# Designing a nanobody against a lipocalin-like protein

The target is a lipocalin-like protein from Larkinella arboricola.

Target sequence: MRDIDFINRQYEVSYNIDSTKGMDSARIAGLLNAKTVLNFLEGGQGTVHTQWGMVSKDSSFNWKLQEDQLVINDQSYTVEKLFKGYKLKSDAEMLIFRQQP

Starting nanobody, numbered sequentially like the target: QVQLVESGGGLAQAGGSLRLSCAASGRTSSIEAMAWFRQPPGKEREFVAAGRWSDGSTYYADSVKGRFTISRDNAKNTVYLQMNSLKPEDTAVYYCAALARSPRSPILYEEYWGQGTQVTVSS

Co-folded model of the target and the binder:
């Protein structure tokens, strides 16, 4: 897994359903309403776009590949390749990255 | 965590006015936006109005534009919905919602919802 596998690619990010076990239903419903898209850029940079109905928020993140892990803003994830994306796992959460067209 | 409590609902006549309040508590500094939704009897929950914290932008559903105004009281961490020229079609449970940064994710946001307040508009 190399930087070129991410650079200039966009991913929609969501919580993996299995990682929502134990959360209350109102909170899970809230997590499912916002849509977040990451855009990986060169130089370990990236942008985040979150859409919540008619409201949007843009922010940025830093990233790097370290051994077999993807590090985002100092949070390390193990990465599993999927057909059109990745599954990421940390101590705190499990995410699905779905590659955008 | 963020907790939201709505108040100000009740019975109104068509053409009348009501003002809803939504008081936020907890990690209110993490709030990026607040919104009002409503659920009319027998219908799906629908968007009403929203405000973005960073720049004060406001958004309205077409059905309420010109009649409803969303506003904020910075000193009280409270969002208001001023509802004027009420119609029977405005009858619904009104929910306050907030979008806040997640304390566990560097990239995701979390939504928080209040319990709802009933608004009934008689003809």
């Amino acid at each position: 897994m190399r930087d070129i596998d991410f650079i200039n690619r966009q991913y929609e990010v969501s919580y993996n359903i299995d990682s929502t076990k134990g959360m209350d239903s109102a909170r899970i419903a809230g997590l499912l309403n916002a849509k977040t898209v990451l855009n990986f850029l060169e130089g370990g940079q990236g942008t985040v776009h979150t859409q919540w109905g008619m409201v949007s928020k843009d922010s940025s993140f830093n990233w790097k590949l370290q051994e077999d892990q993807l590090v985002i803003n100092d949070q390390s994830y193990t990465v599993e390749k999927l057909f059109k994306g990745y599954k990421l796992k940390s101590d705190a959460e499990m995410l699905i990255f779905r590659q955008q067209p | 965590q963020v907790q939201l409590v709505e108040s100000g609902g009740g019975l109104a006549q068509a053409g009348g006015s009501l003002r809803l309040s939504c008081a936020a508590s907890g990690r209110t500094s993490s709030i990026e936006a607040m919104a009002w939704f409503r659920q009319p009897p027998g219908k799906e929950r629908e968007f009403v109005a929203a405000g973005r914290w960073s720049d004060g932008s406001t958004y309205y559903a077409d059905s309420v534009k010109g009649r409803f105004t969303i506003s904020r009281d910075n000193a009280k961490n409270t969002v208001y919905l001023q509802m004027n020229s009420l119609k029977p079609e405005d009858t619904a449970v009104y929910y306050c919602a907030a979008l806040a940064r997640s304390p566990r994710s560097p990239i995701l946001y979390e939504e928080y919802w209040g319990q709802g307040t009933q608004v009934t508009v008689s003809s």

All structures and outcomes here are model predictions, untested by experiment.

## Round 1: glutamine in place of Glu32, tryptophan in place of Arg104

Problem: Are these CDR1 and CDR3 substitutions predicted to improve on the starting design?

Solution: No, the two designs are roughly equal. Gln32 still touches the target's Lys57 but loses the salt bridge. Trp104 removes a positive charge near the target's Arg27 and packs against Arg27 and Ala92. Loss and gain may cancel, and the start remains the working design.

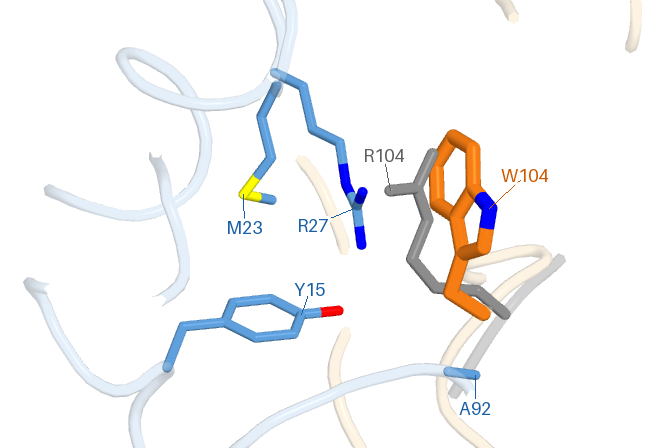
Tryptophan (orange) in place of Arg104 (gray), with the target's Tyr15, Arg27 and Ala92 (blue). The close-ups each come from a single predicted structure, whose polar contacts are dashed; some don't hold up in repeat predictions, and the text doesn't count them.

## Round 2: isoleucine in place of Arg52

Problem: Does this CDR2 substitution make predicted binding stronger or weaker?

Solution: Neither; it is about equal. Isoleucine keeps arginine's contact with the target's Val55 but cannot hydrogen-bond to the Ser56 backbone. The binder's Tyr59 leaves Val55, while its Tyr112 reaches the target's Arg27. The hydrogen bond seems dispensable, but the substitution is not kept.

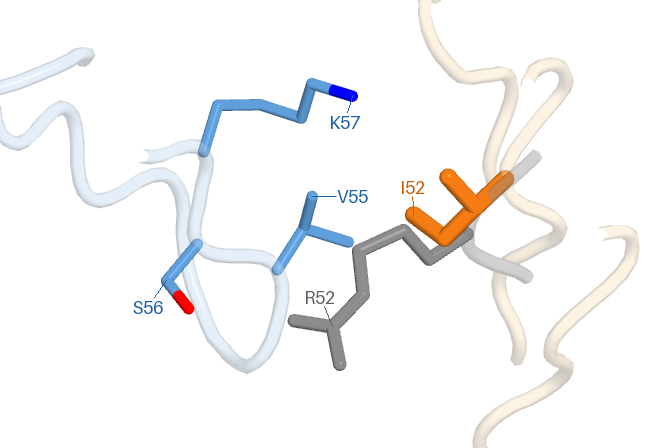
Isoleucine in place of Arg52, with the target's Val55, Ser56 and Lys57.

## Round 3: isoleucine in place of Leu108

Problem: Is this CDR3 substitution expected to disrupt association with the target?

Solution: Yes, severely, so it is dropped. Leu108 rests on the target's strand residues Val13 and Thr36, and on Tyr15; with isoleucine, the complex cannot be modelled reliably. Isoleucine is similarly hydrophobic but branches nearer the backbone, which suggests that shape matters here.

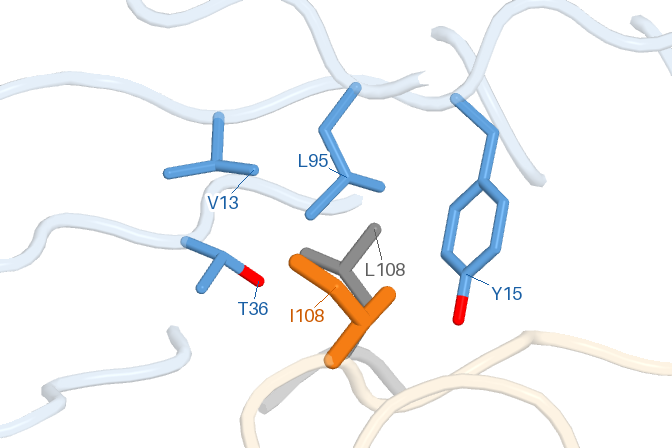
Isoleucine in place of Leu108, with the target's Val13, Tyr15 and Thr36.

## Round 4: aspartate in place of Ser54

Problem: Is this CDR2 variant predicted to improve on the working design?

Solution: Yes, and it becomes the working design. Ser54 has no steady contact with the target, whereas Asp54 forms a salt bridge with the target's Lys57. That lysine already pairs with the binder's Glu32, and a second acidic partner probably explains the gain.

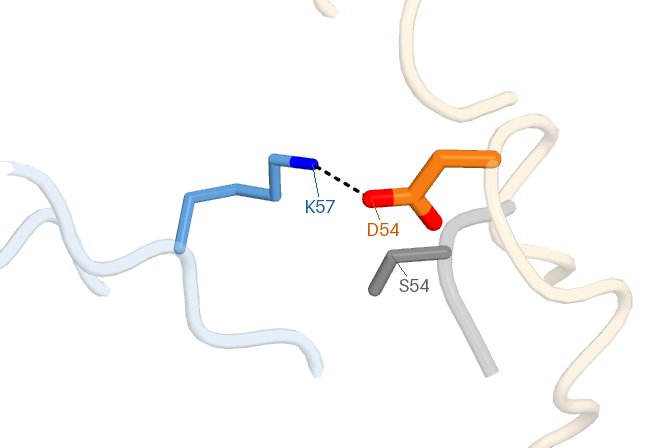
Aspartate in place of Ser54, with the target's Lys57.

## Round 5: arginine in place of Leu99

Problem: Is modelled binding stronger or weaker with this CDR3 substitution?

Solution: Much weaker, and leucine stays. Leu99 lies against the target's Trp52, a natural hydrophobic pairing, while the arginine variant has no dependable placement. A long, charged side chain may be hard to accommodate in these surroundings.

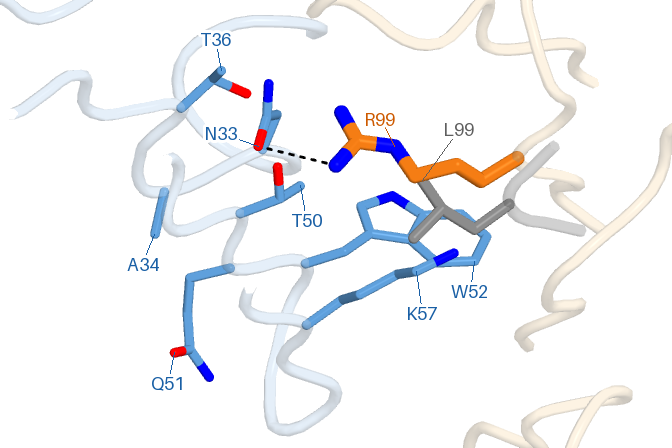
Arginine in place of Leu99, with the target's Thr50, Trp52 and Lys57.

## Round 6: serine in place of Ala35, glutamate in place of Pro103

Problem: Do these CDR1 and CDR3 substitutions disrupt the predicted association?

Solution: No, they promote it, and both enter the working design. Ser35 touches the target's Trp52 as alanine does, and neither residue at 103 makes a lasting contact. The binder's Phe37 even loses its contact with Trp52. The contacts do not explain the gain, and neither substitution can be credited alone.

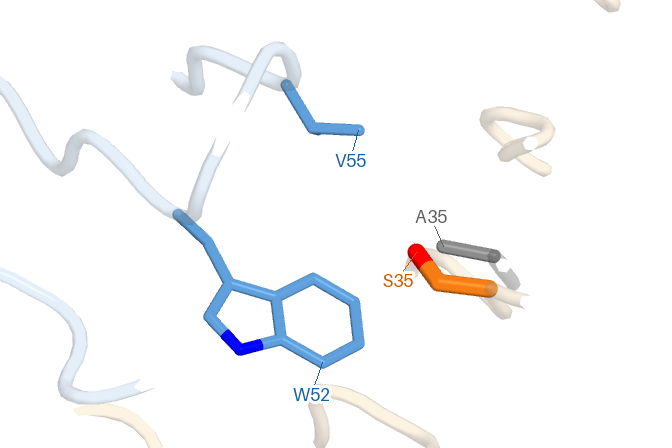
Serine in place of Ala35, with the target's Trp52 and Val55.

## Round 7: aspartate in place of Glu32, glutamine in place of Ser105

Problem: Is this CDR1 and CDR3 variant a predicted improvement?

Solution: No, it is roughly level and is not adopted. The shorter Asp32 touches the target's Lys57 without a salt bridge. Ser105 contacts the target's Tyr15 and hydrogen-bonds to Glu93; Gln105 instead bonds to Tyr77 and the Ile72 backbone. These bonds may offset the losses, which include the binder's Ile107 leaving the target's Leu38 and Phe97.

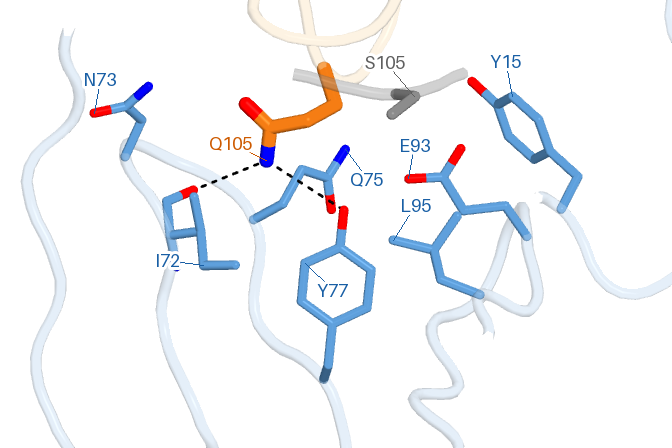
Glutamine in place of Ser105, with the target's Tyr15, Ile72, Tyr77 and Glu93.

## Round 8: arginine in place of Leu99

Problem: With Ser35 and Glu103 now in the binder, does this substitution make predicted binding stronger or weaker?

Solution: Much weaker again, so it is set aside. Leucine's packing against the target's Trp52 gives way to an uncertain binding arrangement. Ser35 and Glu103 apparently do not help arginine fit.

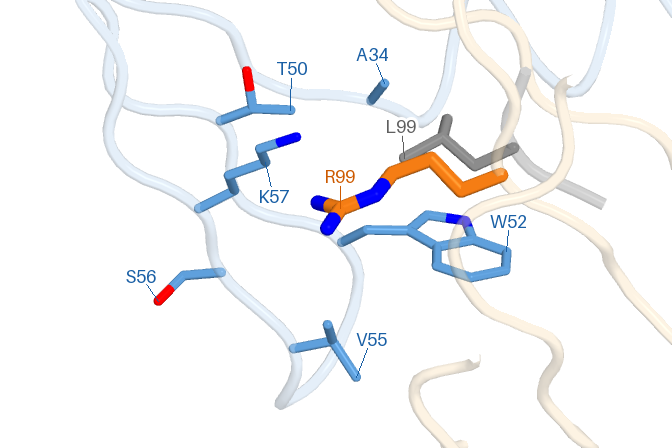
Arginine in place of Leu99, with the target's Trp52, Val55 and Lys57.

## Round 9: serine in place of Glu32, isoleucine in place of Leu99

Problem: Is this CDR1 and CDR3 pair expected to disrupt association?

Solution: Yes, and the working design stands. Ser32 touches the target's Lys57 but has no charge for a salt bridge. Ile99 still meets the target's Trp52, while the binder's Ile107 loses the target's Phe97. Either substitution could be responsible.

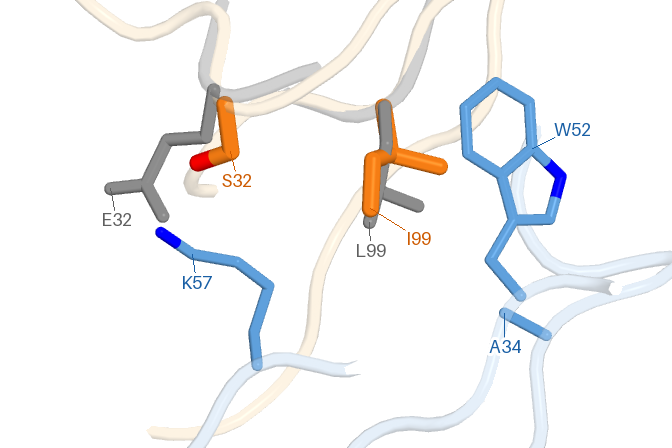
Isoleucine in place of Leu99 and serine in place of Glu32, with the target's Trp52 and Lys57.

## Round 10: valine in place of Leu99

Problem: Is this CDR3 variant predicted to be an improvement?

Solution: No, it is a step backward and is discarded. Valine keeps the contact with the target's Trp52, but the binder's Glu111 loses its packing against the target's Asn33 and its hydrogen bond to the Ala34 backbone. A shorter, branched side chain may support the rest of CDR3 less well.

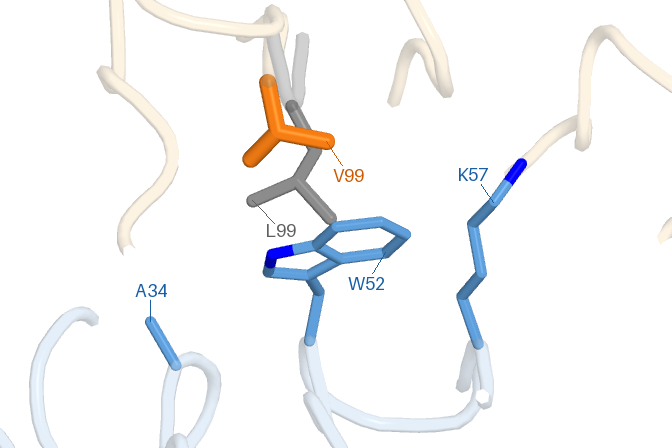
Valine in place of Leu99, with the target's Ala34 and Trp52.

## Round 11: tyrosine in place of Ala98, lysine in place of Ser105

Problem: Is computed binding stronger or weaker with these CDR3 substitutions?

Solution: Far weaker, and neither is kept. Tyr98, like alanine, only grazes the target's Trp52. Lys105 lies against the target's Glu93 but loses serine's hydrogen bond to it and the Tyr15 contact. The binder's Ile107 and Leu108 also leave the target's Phe97 and Ser14, respectively. The added bulk at either position may distort the loop.

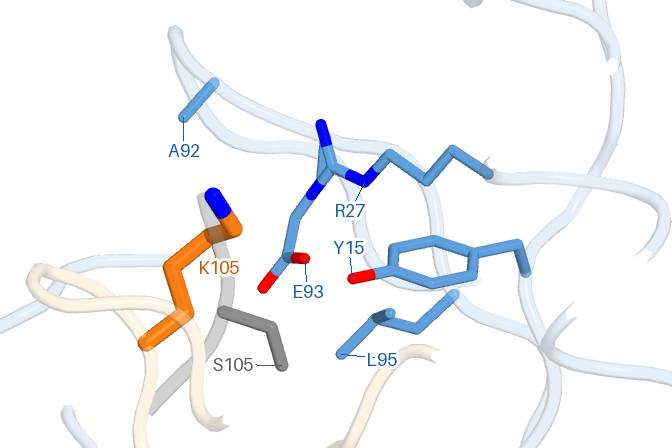
Lysine in place of Ser105, with the target's Tyr15 and Glu93.

## Round 12: isoleucine in place of Arg52, arginine in place of Leu99

Problem: Do these CDR2 and CDR3 substitutions together disrupt the predicted association?

Solution: No, they greatly promote it, giving a new working design. Arg52 contacts the target's Val55 and Ser56 but holds a positive charge near Lys57; Ile52 only brushes all three. Arg99 takes over leucine's packing against the target's Trp52, a suitable partner because arginine can lie along an aromatic ring.

The binder also shifts. Its Ala33, Ser35 and Ala97 leave the target's Trp52, its Phe47 and Ala50 gain the target's Val55, and its Tyr59 hydrogen-bonds to the target's Ser56 backbone. Neither substitution helped alone in earlier designs, so they seem to depend on each other. Removing one arginine may free space for the other or relieve repulsion near the target's Lys57.

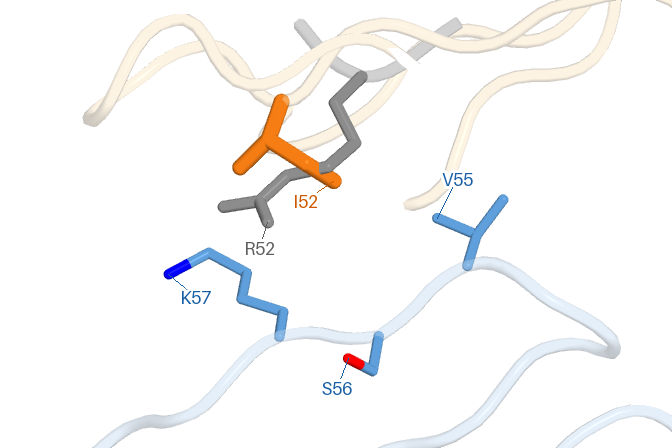
Isoleucine in place of Arg52, with the target's Val55, Ser56 and Lys57.

## Round 13: tyrosine in place of Asp54, glutamine in place of Arg104

Problem: Is this CDR2 and CDR3 variant predicted to improve on the working design?

Solution: No, it falls far behind and is dropped, with no reliable model of the complex. Tyrosine cannot replace Asp54's salt bridge with the target's Lys57. Glutamine removes a like charge beside the target's Arg27, but Arg104 also packs against that residue. Round 4 makes the salt bridge a likely factor, though this pair cannot isolate it.

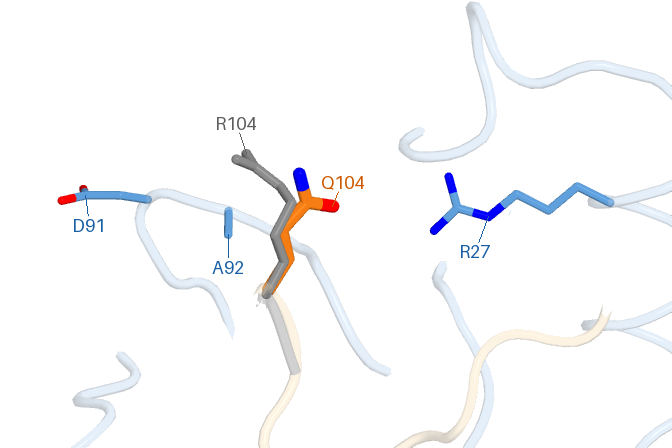
Glutamine in place of Arg104, with the target's Arg27, Asp91 and Ala92.

## Round 14: tyrosine in place of Ala50, lysine in place of Arg104

Problem: Do these CDR2 and CDR3 substitutions make predicted binding stronger or weaker?

Solution: Much weaker, so both are rejected. The variant's position on the target is uncertain. Ala50 sits against the target's Val55, where tyrosine may be too large. Lysine keeps the charge at 104 but lacks arginine's flat tip, which may matter for packing against the target's Arg27.

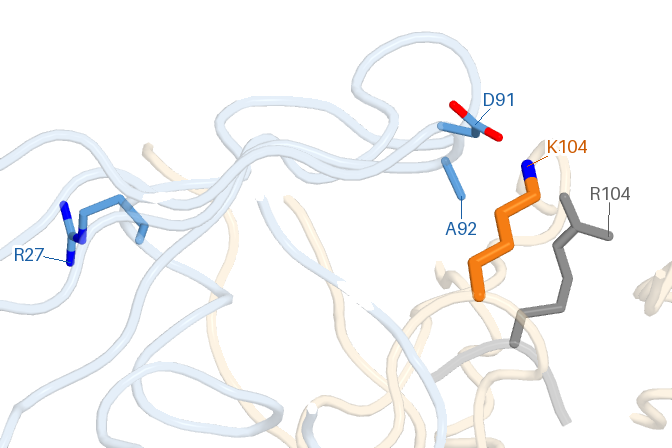
Lysine in place of Arg104, with the target's Arg27, Asp91 and Ala92.

## Round 15: phenylalanine in place of both Tyr59 and Tyr109

Problem: Is removing these hydroxyls from CDR2 and CDR3 expected to disrupt association?

Solution: Yes, severely, and the tyrosines stay. Tyr59 rests on the target's Met54 and Val55 and hydrogen-bonds to the Ser56 backbone, while Tyr109 lies against the target's Thr50 and Trp52. The variant yields no trustworthy arrangement, suggesting that at least one hydroxyl matters, perhaps Tyr59's.

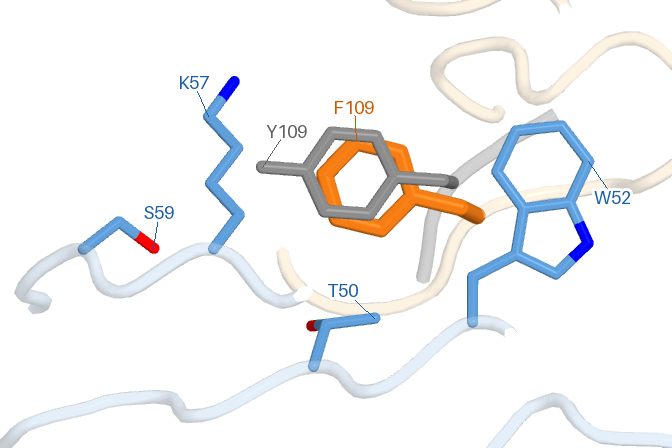
Phenylalanine in place of Tyr109, with the target's Thr50, Trp52 and Lys57.

## Round 16: asparagine in place of Ile107, lysine in place of Leu108

Problem: Is this CDR3 variant a predicted improvement?

Solution: No, it is a large step backward and is not kept. Ile107 nestles against the target's Leu38, Ile72 and Phe97, and Leu108 against the target's Leu31, Thr36 and Leu95. The variant cannot be placed with confidence, probably because polar and charged groups are costly to bury on this hydrophobic surface.

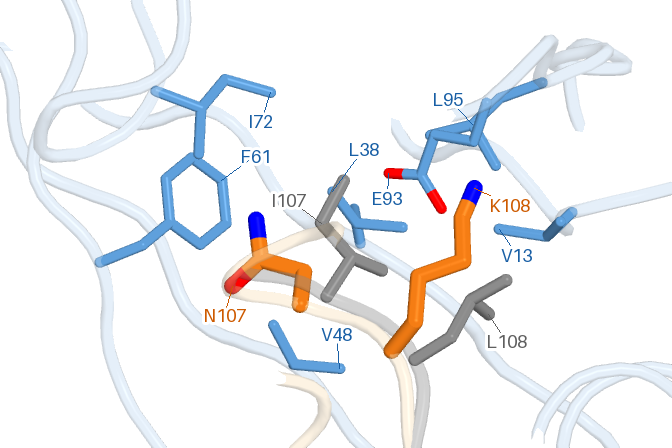
Asparagine in place of Ile107 and lysine in place of Leu108, laid onto the earlier design's pose, with the target's Leu38, Ile72 and Leu95.

## Round 17: leucine in place of Ile52, tyrosine in place of Arg99

Problem: Is modelled binding stronger or weaker with this CDR2 and CDR3 pair?

Solution: Far weaker, leaving the working design unchanged. Leu52 packs against the target's Val55, which isoleucine only skims, and Tyr99 keeps the contact with the target's Trp52. The binder's Ala33 regains that tryptophan, but its Phe47 loses the target's Val55, and its Tyr59 loses the target's Met54 and the Ser56 hydrogen bond. The pair seems to partly undo the shift of round 12.

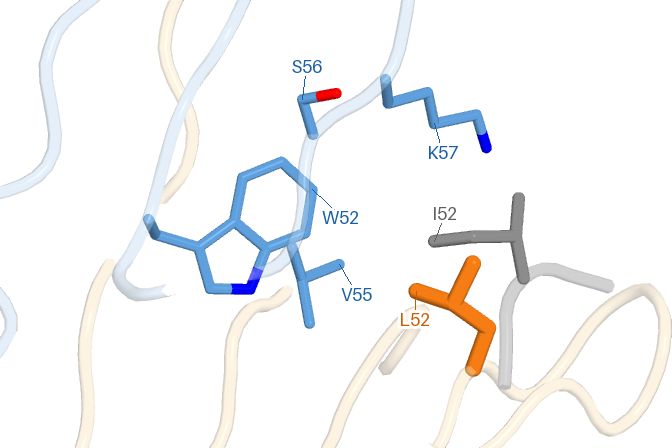
Leucine in place of Ile52, with the target's Val55, Ser56 and Lys57.

## What this target wants from a binder

The best design comes from round 12 and carries Ser35, Ile52, Asp54, Arg99 and Glu103. It is predicted to bind far better than the start, with a confidently modelled interface.

Final sequence: QVQLVESGGGLAQAGGSLRLSCAASGRTSSIEAMSWFRQPPGKEREFVAAGIWDDGSTYYADSVKGRFTISRDNAKNTVYLQMNSLKPEDTAVYYCAARARSERSPILYEEYWGQGTQVTVSS

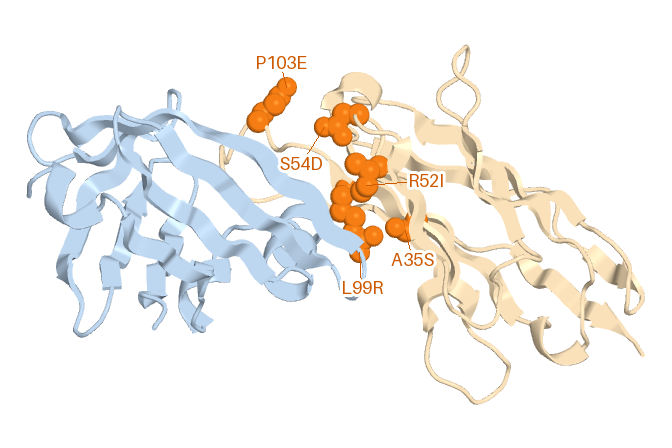
The final complex, with the target pale blue, the binder pale orange and side chains that differ from the start as orange spheres.

The predictions favor a hydrophobic CDR3 anchor, with Ile107 and Leu108 against the target's Leu31, Leu38, Ile72, Leu95 and Phe97. Nearby, the binder's Ser105 hydrogen-bonds to the target's Glu93, and its Glu111 to the target's Asn33.

They also favor acidic partners for the target's Lys57, with clearer evidence for Asp54 than for Glu32. The binder's Arg99 and Tyr109 cover the target's Trp52, while its Phe47, small Ala50 and Tyr59 meet the target's Val55.

In the binder, the predictions argue against isoleucine at 108, valine at 99, making 107 and 108 polar together, and removing the hydroxyls of both Tyr59 and Tyr109. Above all, they favor judging positions 52 and 99 as a pair: arginine at 99 is strongly disfavored alongside Arg52 and strongly favored alongside Ile52.